# Fitting a nanobody to a Spirosoma adhesin head domain

A surface made largely of β-strands offers a binder an awkward mix of small nonpolar side chains, charged groups and backbone atoms. Any polar group covered during binding gives up water and needs something in return. This was the problem posed by the putative auto-transporter adhesin head GIN domain-containing protein from Spirosoma, whose sequence here may represent a single domain.

Target sequence: MGLNKTHDMQKHTSLGTLILLLVTLVKGYGQATETRPIQSFNGIKTDGLVQVHLQQGEKESLKLVVKGIGLKDIITSVENNVLTVKTEGDYNGEEINVYVTYRQLKSIAVDGASKLFGKSTIKSKTLAIATSGAGDAFLTVDVDDLQIAMTGAGNLTIGGRAKSEKIVTTGPINGSLNKSGLITAK

Starting nanobody (VHH): QVQLQESGGGLVQPGGSLRLSCAASGSISSKNSMGWYRQTPGNQRELVATILPYGYTAYADSLKGRFTISRENAENTVYLQMNSLKPEDTAIYYCKYEVPGPRGDGYDYWGQGTQVTVSS

A model of the two together, with the target as the first chain:
């Protein structure tokens, strides 16, 4: 539901007609928040200029905290157990923060210039991570099987541990979870 | 053990399309990644596309938008749809099945390869 709420920033001192005109000229500049209902998911895709903050919890939730962009321009949808969080079109200087609570994650895809920050250790049997474009991901994992494909120019930092891991990349990659507890790639 | 059989290669004109197939048999898990690589004479194999568990994909940046990897979970078959082919896409295309390992790179199974030739 794309409810675009514009607040009246010019309600004091102006005549009624002038107040209405000033309200319409100033909309969209303040910080806006929205909590969106989402279906269950166990995968996440990020794209565009979003900054996504992941936290493990008992009930899936999604909260937008944005500045300089309308809430309706932030696409959030769940299809086939995959949550997509993205922007479309060209944006510059906007602050687009999306706070996501997940129960379980099996897959993560980061593209565009999006950034993904994990605040919880991701625990799973198998975790698949794909990064492309200029997207960044900063995650901590505790998994049996970690499979990573990195084909972009963004930054990847993964800490934690895995019983087994497989990493495919077009660029240099450093470390391994079993040796140093850290994988980095640029 | 895993065996991989590629098919669908051949000769095509620039701007044409081909669909490569890779049938995997043996001890196959849908939770192991598969991918396509290509190799020209005198060069190392380069990644074309990979498909991770749960259907996520990654592509070499220069090929994004022209090539599409997909996988049929029930058939243990991975496909590479190649559109808008260019002479530079001429190569031997290899299928790979990836087995994660405790020291990072794990183990790879490779097919024998299928030749793709894009010629005016």
């Amino acid at each position: 539901m794309g409810l675009n709420k514009t607040h009246d920033m010019q309600k004091h001192t102006s005549l009624g007609t002038l107040i209405l005109l000033l309200v319409t000229l100033v909309k969209g500049y303040g910080q806006a928040t929205e909590t969106r209902p989402i279906q269950s998911f166990n995968g996440i895709k990020t794209d565009g200029l979003v900054q996504v903050h992941l936290q493990q919890g008992e009930k899936e939730s999604l909260k937008l905290v944005v500045k300089g962009i309308g809430l309706k321009d932030i696409i959030t949808s769940v299809e086939n157990n995959v949550l997509t969080v993205k922007t479309e079109g060209d944006y510059n200087g906007e602050e687009i923060n999306v706070y996501v609570t997940y129960r379980q994650l099996k897959s993560i895809a980061v593209d565009g210039a999006s950034k993904l920050f994990g605040k919880s250790t991701i625990k799973s049997k198998t975790l698949a991570i794909a990064t492309s474009g200029a997207g960044d991901a900063f995650l901590t994992v505790d998994v049996d099987d970690l499979q990573i494909a990195m084909t972009g120019a963004g930054n990847l930092t993964i800490g934690g541990r895995a019983k087994s891991e497989k990493i495919v990349t077009t660029g240099p990659i450093n470390g391994s979870l079993n040796k140093s507890g850290l994988i980095t790639a640029k | 053990q895993v065996q991989l059989q590629e098919s669908g290669g051949g000769l095509v004109q620039p701007g044409g399309s081909l669909r490569l197939s890779c049938a995997a048999s043996g001890s196959i898990s849908s939770k192991n990644s598969m991918g396509w690589y290509r190799q020209t004479p005198g060069n190392q194999r380069e990644l074309v596309a990979t498909i991770l568990p749960y259907g996520y994909t990654a592509y070499a940046d220069s090929l994004k938008g022209r090539f599409t990897i997909s996988r049929e979970n029930a058939e243990n078959t991975v496909y590479l749809q190649m559109n808008s082919l260019k002479p530079e896409d001429t190569a031997i295309y290899y299928c790979k099945y990836e087995v994660p390992g405790p020291r990072g790179d794990g183990y790879d199974y490779w097919g024998q390869g299928t030749q793709v030739t894009v010629s005016s």

All structures and binding outcomes described here came from computational prediction, not from measurement. Residues are numbered sequentially along each chain, not by an antibody scheme. Each candidate carried one swap in the binder and was compared with the current lead, the best design up to that point.

## 1. Tyr107 to Pro

When Tyr107 in CDR3 was swapped to Pro, predicted binding rose sharply, and this candidate became the current lead. Neither residue touched the target steadily. Elsewhere, the binder's Thr50 and Glu98 came to rest against target Val168, and Glu98 gained a salt bridge to target Lys166. Proline restricts the backbone, so it may have held the loop in a shape that seated these residues better.

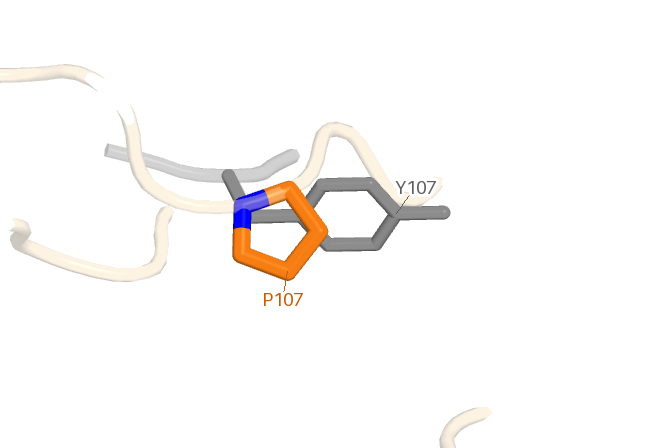
Tyr107 to Pro, with the old side chain gray and the new one orange; target residues, blue in the close-ups, are too distant to appear here. These views use one predicted model apiece and draw its polar contacts as dashes; the text follows the consensus of the predictions, so the two can differ.

## 2. Tyr54 to Asp

Against the current lead, Tyr54 to Asp was predicted to bind far more weakly. This CDR2 tyrosine had lain against target Lys106 and Thr126, whereas the variant had no reliable bound arrangement. A nearby lysine might seem to invite an acid, but short, charged aspartate probably could not replace the ring's broad contact surface.

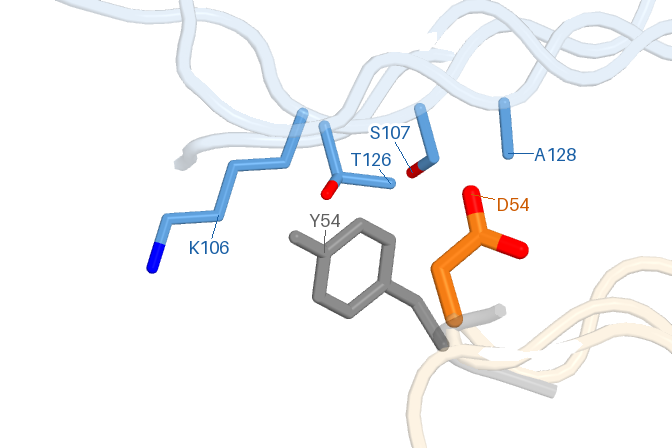
Tyr54 to Asp, overlaid on the earlier design's pose, with target Lys106, Ser107, Thr126 and Ala128.

## 3. Tyr59 to Asp

The Tyr59 to Asp candidate was judged far worse in predicted binding. The backbone hydrogen bond from this CDR2 position to target Thr151 survived, so the local contact did not explain the drop. Farther away, binder Tyr54 left target Thr126, and binder Glu98 lost its Lys166 salt bridge and Val168 contact. A new backbone hydrogen bond from binder Gly106 to Lys166 apparently did not compensate.

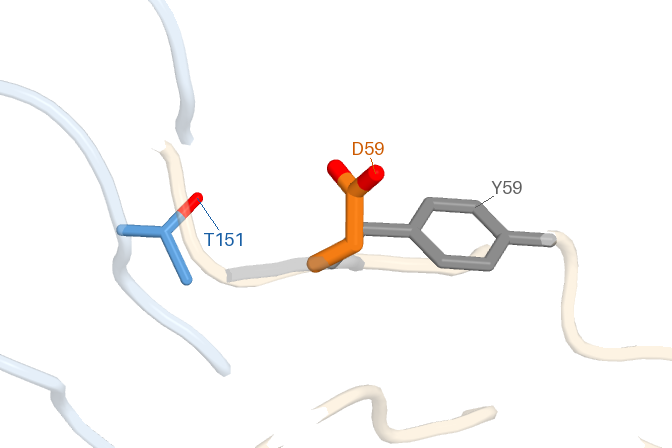
Tyr59 to Asp, with target Thr151.

## 4. Gly101 to Leu

The prediction gave reason to expect much weaker binding from Gly101 to Leu. This CDR3 position kept its backbone-to-backbone hydrogen bond with target Glu165, but binder Val99 lost its backbone bond to target Lys166. Glycine can adopt angles that are costly for other residues, and the loop may have needed that freedom to follow the target strand.

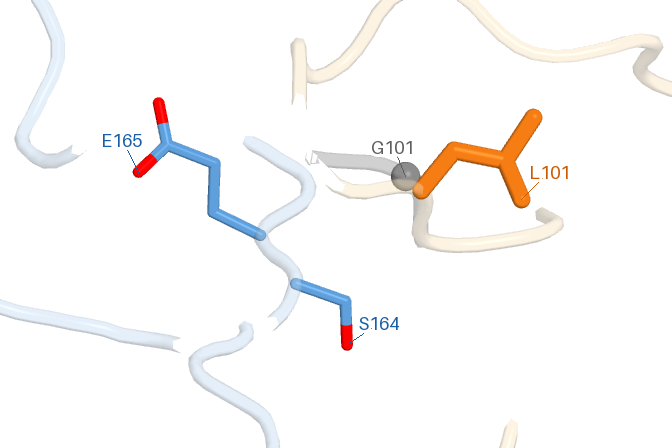
Gly101 to Leu, with target Ser164 and Glu165.

## 5. Pro102 to Leu

Set beside the current lead, Pro102 to Leu ranked about equally for predicted binding and was not kept. Both residues hydrogen-bonded to target Asn178 through the backbone, which suggested that the side chain at this CDR3 position mattered little.

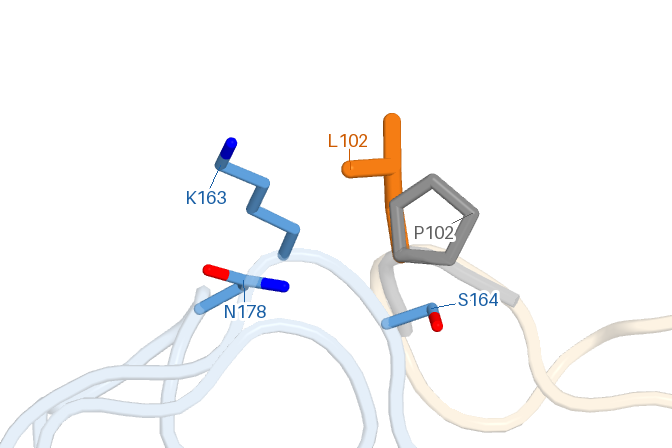
Pro102 to Leu, with target Lys163, Ser164 and Asn178.

## 6. Thr50 to Ala

With Thr50 in CDR2 swapped to Ala, predicted binding fell steeply. Threonine had packed against target Val168, while alanine only grazed Val168 and Ala149. The salt bridge from binder Glu98 to target Lys166 also disappeared. Threonine's branched side chain probably filled a space that a lone methyl group could not.

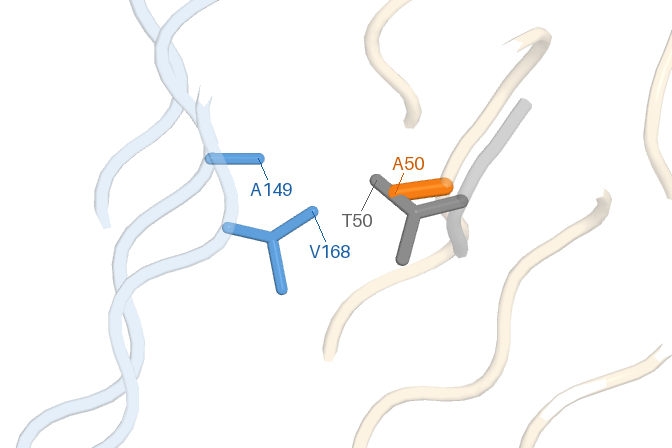
Thr50 to Ala, with target Ala149 and Val168.

## 7. Leu52 to Tyr

Leu52 to Tyr came out far weaker than the current lead in predicted binding. This CDR2 leucine had sat on target Ala128, Ala130, Gln147 and Ala149, and with tyrosine no convincing complex emerged. Three alanines make a low, nonpolar floor suited to leucine. A longer, rigid ring probably could not fit without pushing the proteins apart.

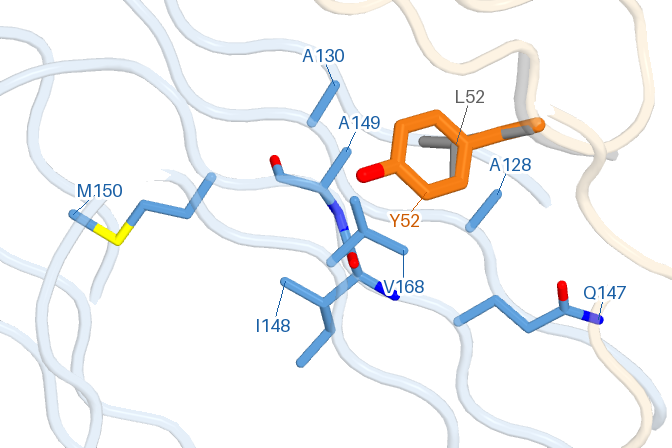
Leu52 to Tyr, overlaid on the earlier design's pose, with target residues including Ala128, Ala130, Gln147 and Ala149.

## 8. Glu98 to Gln

The Glu98 to Gln candidate was assessed as worse in predicted binding. Glutamine at this CDR3 position still touched target Lys166, but it lost both the salt bridge and the packing against target Val168. Binder Gly106 gained a backbone hydrogen bond to Lys166. Because charge and packing changed together, the decline could not be assigned to charge alone.

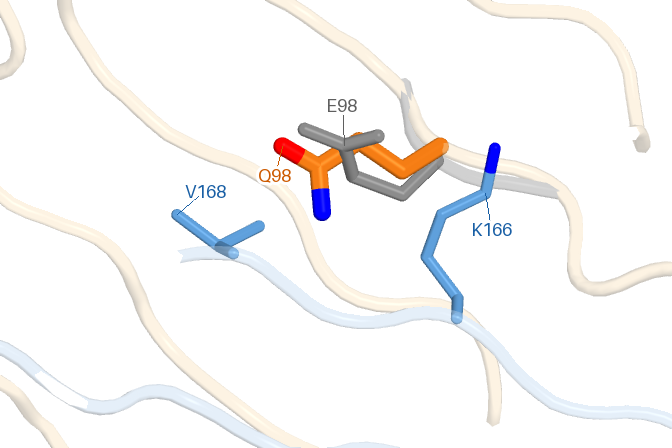
Glu98 to Gln, with target Lys166 and Val168.

## 9. Gly101 to Met

Gly101 to Met was expected to weaken binding, though less severely than leucine had. Again the backbone bond to target Glu165 held while the one between binder Val99 and target Lys166 broke. Unbranched methionine may have been easier to accommodate, but either side chain appeared to disturb the loop.

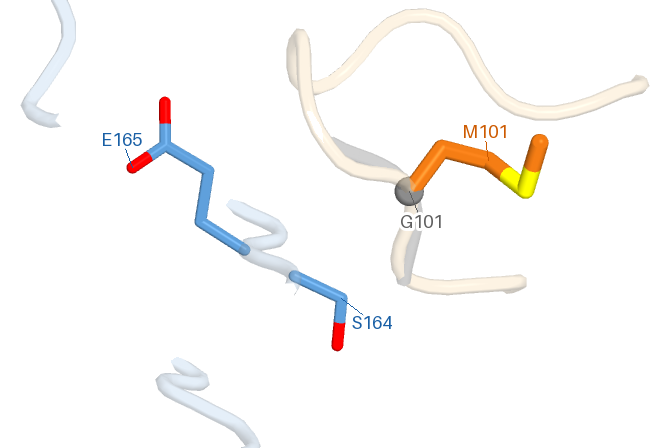
Gly101 to Met, with target Ser164 and Glu165.

## 10. Arg103 to Gly

Compared with the current lead, Arg103 to Gly ranked higher for predicted binding and was carried forward. This CDR3 arginine had rested against target Lys179. Glycine merely brushed Lys179, Glu165, Ser176 and Asn178, and binder Pro102 lost its backbone hydrogen bond to Asn178. Removing a positive charge beside a lysine, or freeing the turn, may have outweighed the lost contacts.

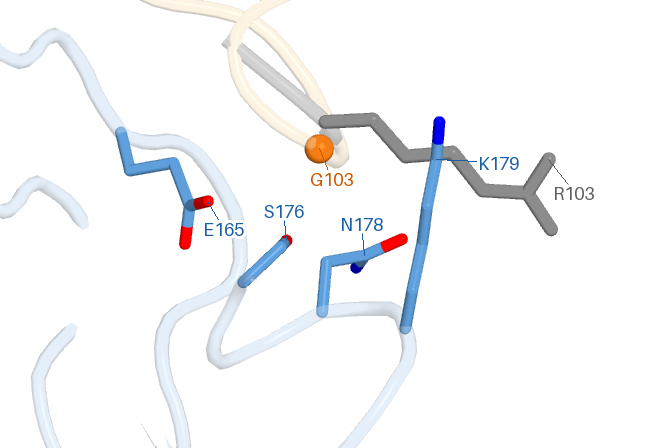
Arg103 to Gly, with target Glu165, Ser176, Asn178 and Lys179.

## 11. Pro100 to Gly

When Pro100 was replaced by Gly, predicted binding dropped sharply. The CDR3 proline had nestled among target Asp145, Gln147, Ser164, Glu165 and Lys166, and the variant could not be placed with confidence. Even polar side chains have carbon stems for a ring to lie against. Glycine removed both that ring and its backbone restraint, and either loss could have mattered.

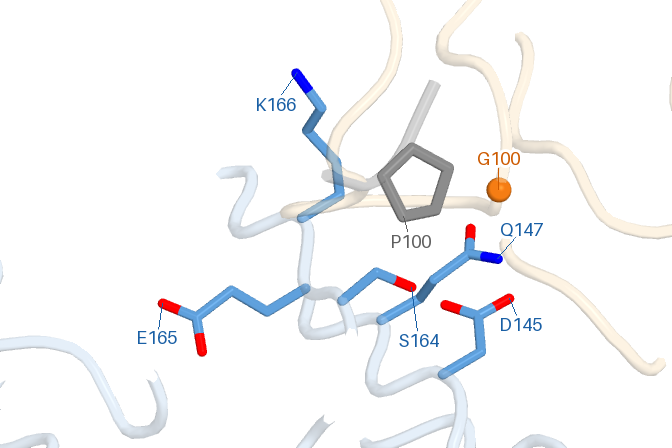
Pro100 to Gly, overlaid on the earlier design's pose, with target Asp145, Gln147, Ser164, Glu165 and Lys166.

## 12. Tyr56 to Phe

Tyr56 to Phe was far stronger in predicted binding and became the current lead. This CDR2 tyrosine had packed against target Lys45, Val82, Ser107 and Ala109 and hydrogen-bonded to Ser107. Phenylalanine gave up that bond, kept the packing and also reached target Ile44 and Ile108. Without a hydroxyl to satisfy, the ring could probably settle more closely into this largely nonpolar patch.

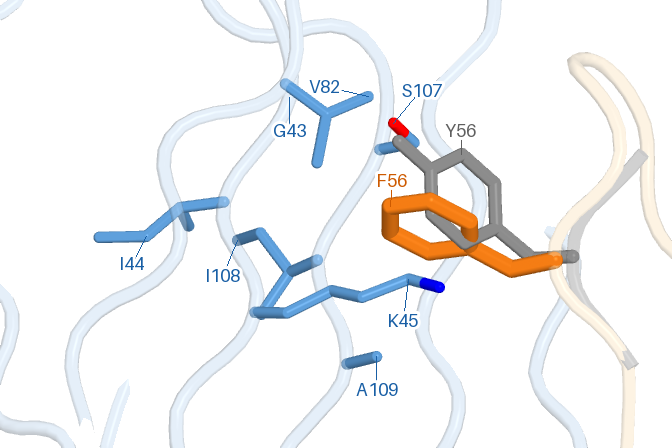
Tyr56 to Phe, with target residues including Ile44, Lys45, Val82, Ser107, Ile108 and Ala109.

## 13. Phe56 to Leu

The Phe56 to Leu candidate was judged equivalent in predicted binding, so phenylalanine stayed. Of the ring's target partners, leucine kept only Ser107, shifting toward Ala128 and Ile129. Binder Leu52 traded target Ala130 for Ile148, and binder Tyr54 gained a hydrogen bond to the backbone of target Thr126. The position seemed to need nonpolar character more than an aromatic ring.

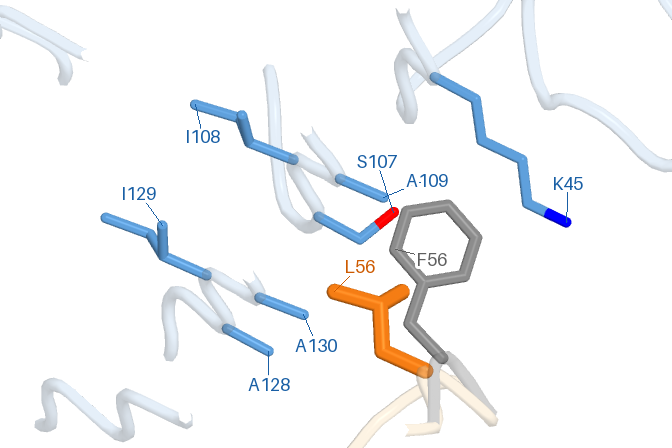
Phe56 to Leu, with target residues including Lys45, Ser107, Ala109, Ala128 and Ile129.

## 14. Leu52 to Trp

The modelling gave grounds to expect far weaker binding from Leu52 to Trp. Leucine's fit against target Ala128, Ala130, Gln147 and Ala149 gave way to a complex with no dependable arrangement. Together with the tyrosine result, this suggested that the space could not take a large ring.

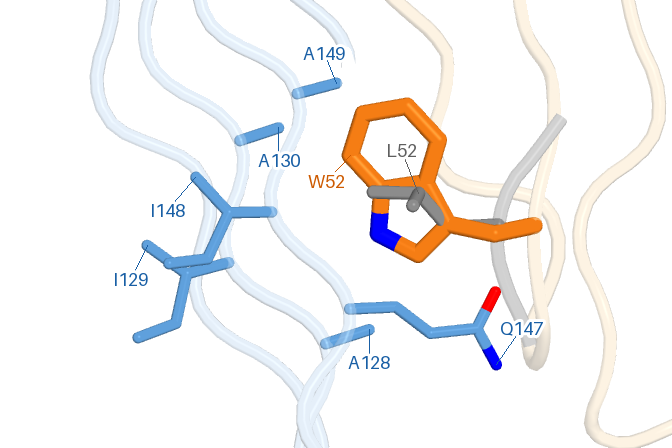
Leu52 to Trp, with target residues including Ala128, Ala130, Gln147 and Ala149.

## 15. Glu98 to Met

Benchmarked against the current lead, Glu98 to Met ranked about level for predicted binding and was not adopted. In this lead, glutamate packed against target Lys166 and Val168 but no longer showed the salt bridge. Methionine preserved both contacts, and binder Thr50 gained one with target Ala149. Since glutamine had lost Val168, packing may have mattered more than charge, although those swaps were made in different leads.

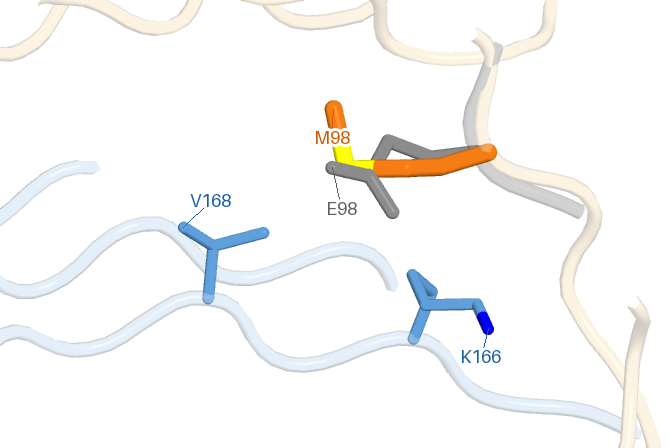
Glu98 to Met, with target Lys166 and Val168.

## 16. Pro102 to Val

With Pro102 swapped to Val, predicted binding stayed essentially flat, and the current lead stood. Proline had only skimmed target Lys163, Ser164 and Asn178. Valine packed against Asn178, while binder Asp108 lost its salt bridge to target Lys166. As with leucine, the position appeared tolerant.

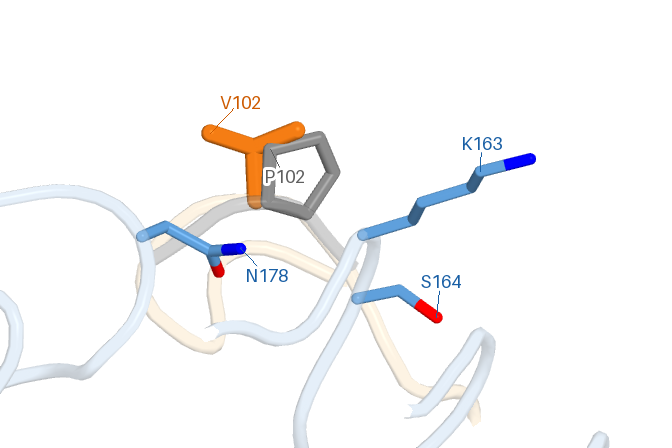
Pro102 to Val, with target Lys163, Ser164 and Asn178.

## The resulting design

The best design was candidate 12, which combined Tyr107 to Pro, Arg103 to Gly and Tyr56 to Phe. It was predicted to bind far better than the starting nanobody, with a confidently modelled interface.

Final sequence: QVQLQESGGGLVQPGGSLRLSCAASGSISSKNSMGWYRQTPGNQRELVATILPYGFTAYADSLKGRFTISRENAENTVYLQMNSLKPEDTAIYYCKYEVPGPGGDGPDYWGQGTQVTVSS

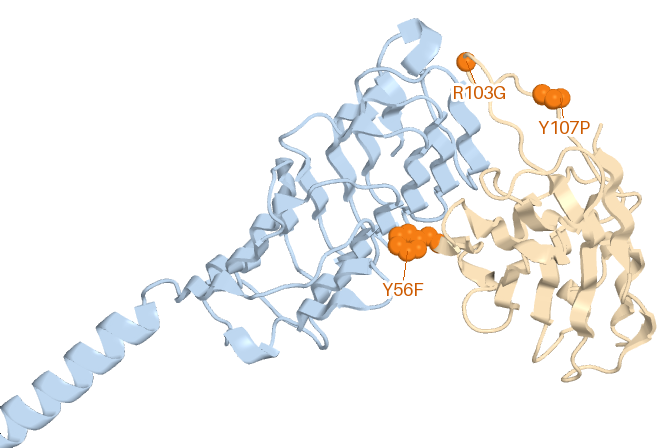
The final complex, with the target pale blue, the binder pale orange and the side chains that differ from the start as orange spheres.

## What this target wants from a binder

In CDR2, the predictions favored close, well-sized packing: Thr50 against target Val168, Leu52 on the alanine floor, and Tyr54 over target Lys106 and Thr126. Binder position 56 did best with a nonpolar side chain, Phe or Leu, even at the cost of tyrosine's hydrogen bond.

In CDR3, they favored Pro100 against the target, Gly101 along its backbone, glycine over arginine at 103, and proline at 107, probably for loop shape. Position 98 accepted Glu or Met, both of which reached target Lys166 and Val168, and position 102 accepted Pro, Leu or Val.

Several polar contacts also persisted but were never tested by a swap: binder Lys31 and Ser33 with target Gln147, binder Lys64 with target Asp111, and binder Asp108 with target Lys166.

The predictions argued against large rings at binder position 52, aspartate at 54 or 59, glutamine at 98, trimming Thr50 or Pro100, and adding bulk at Gly101.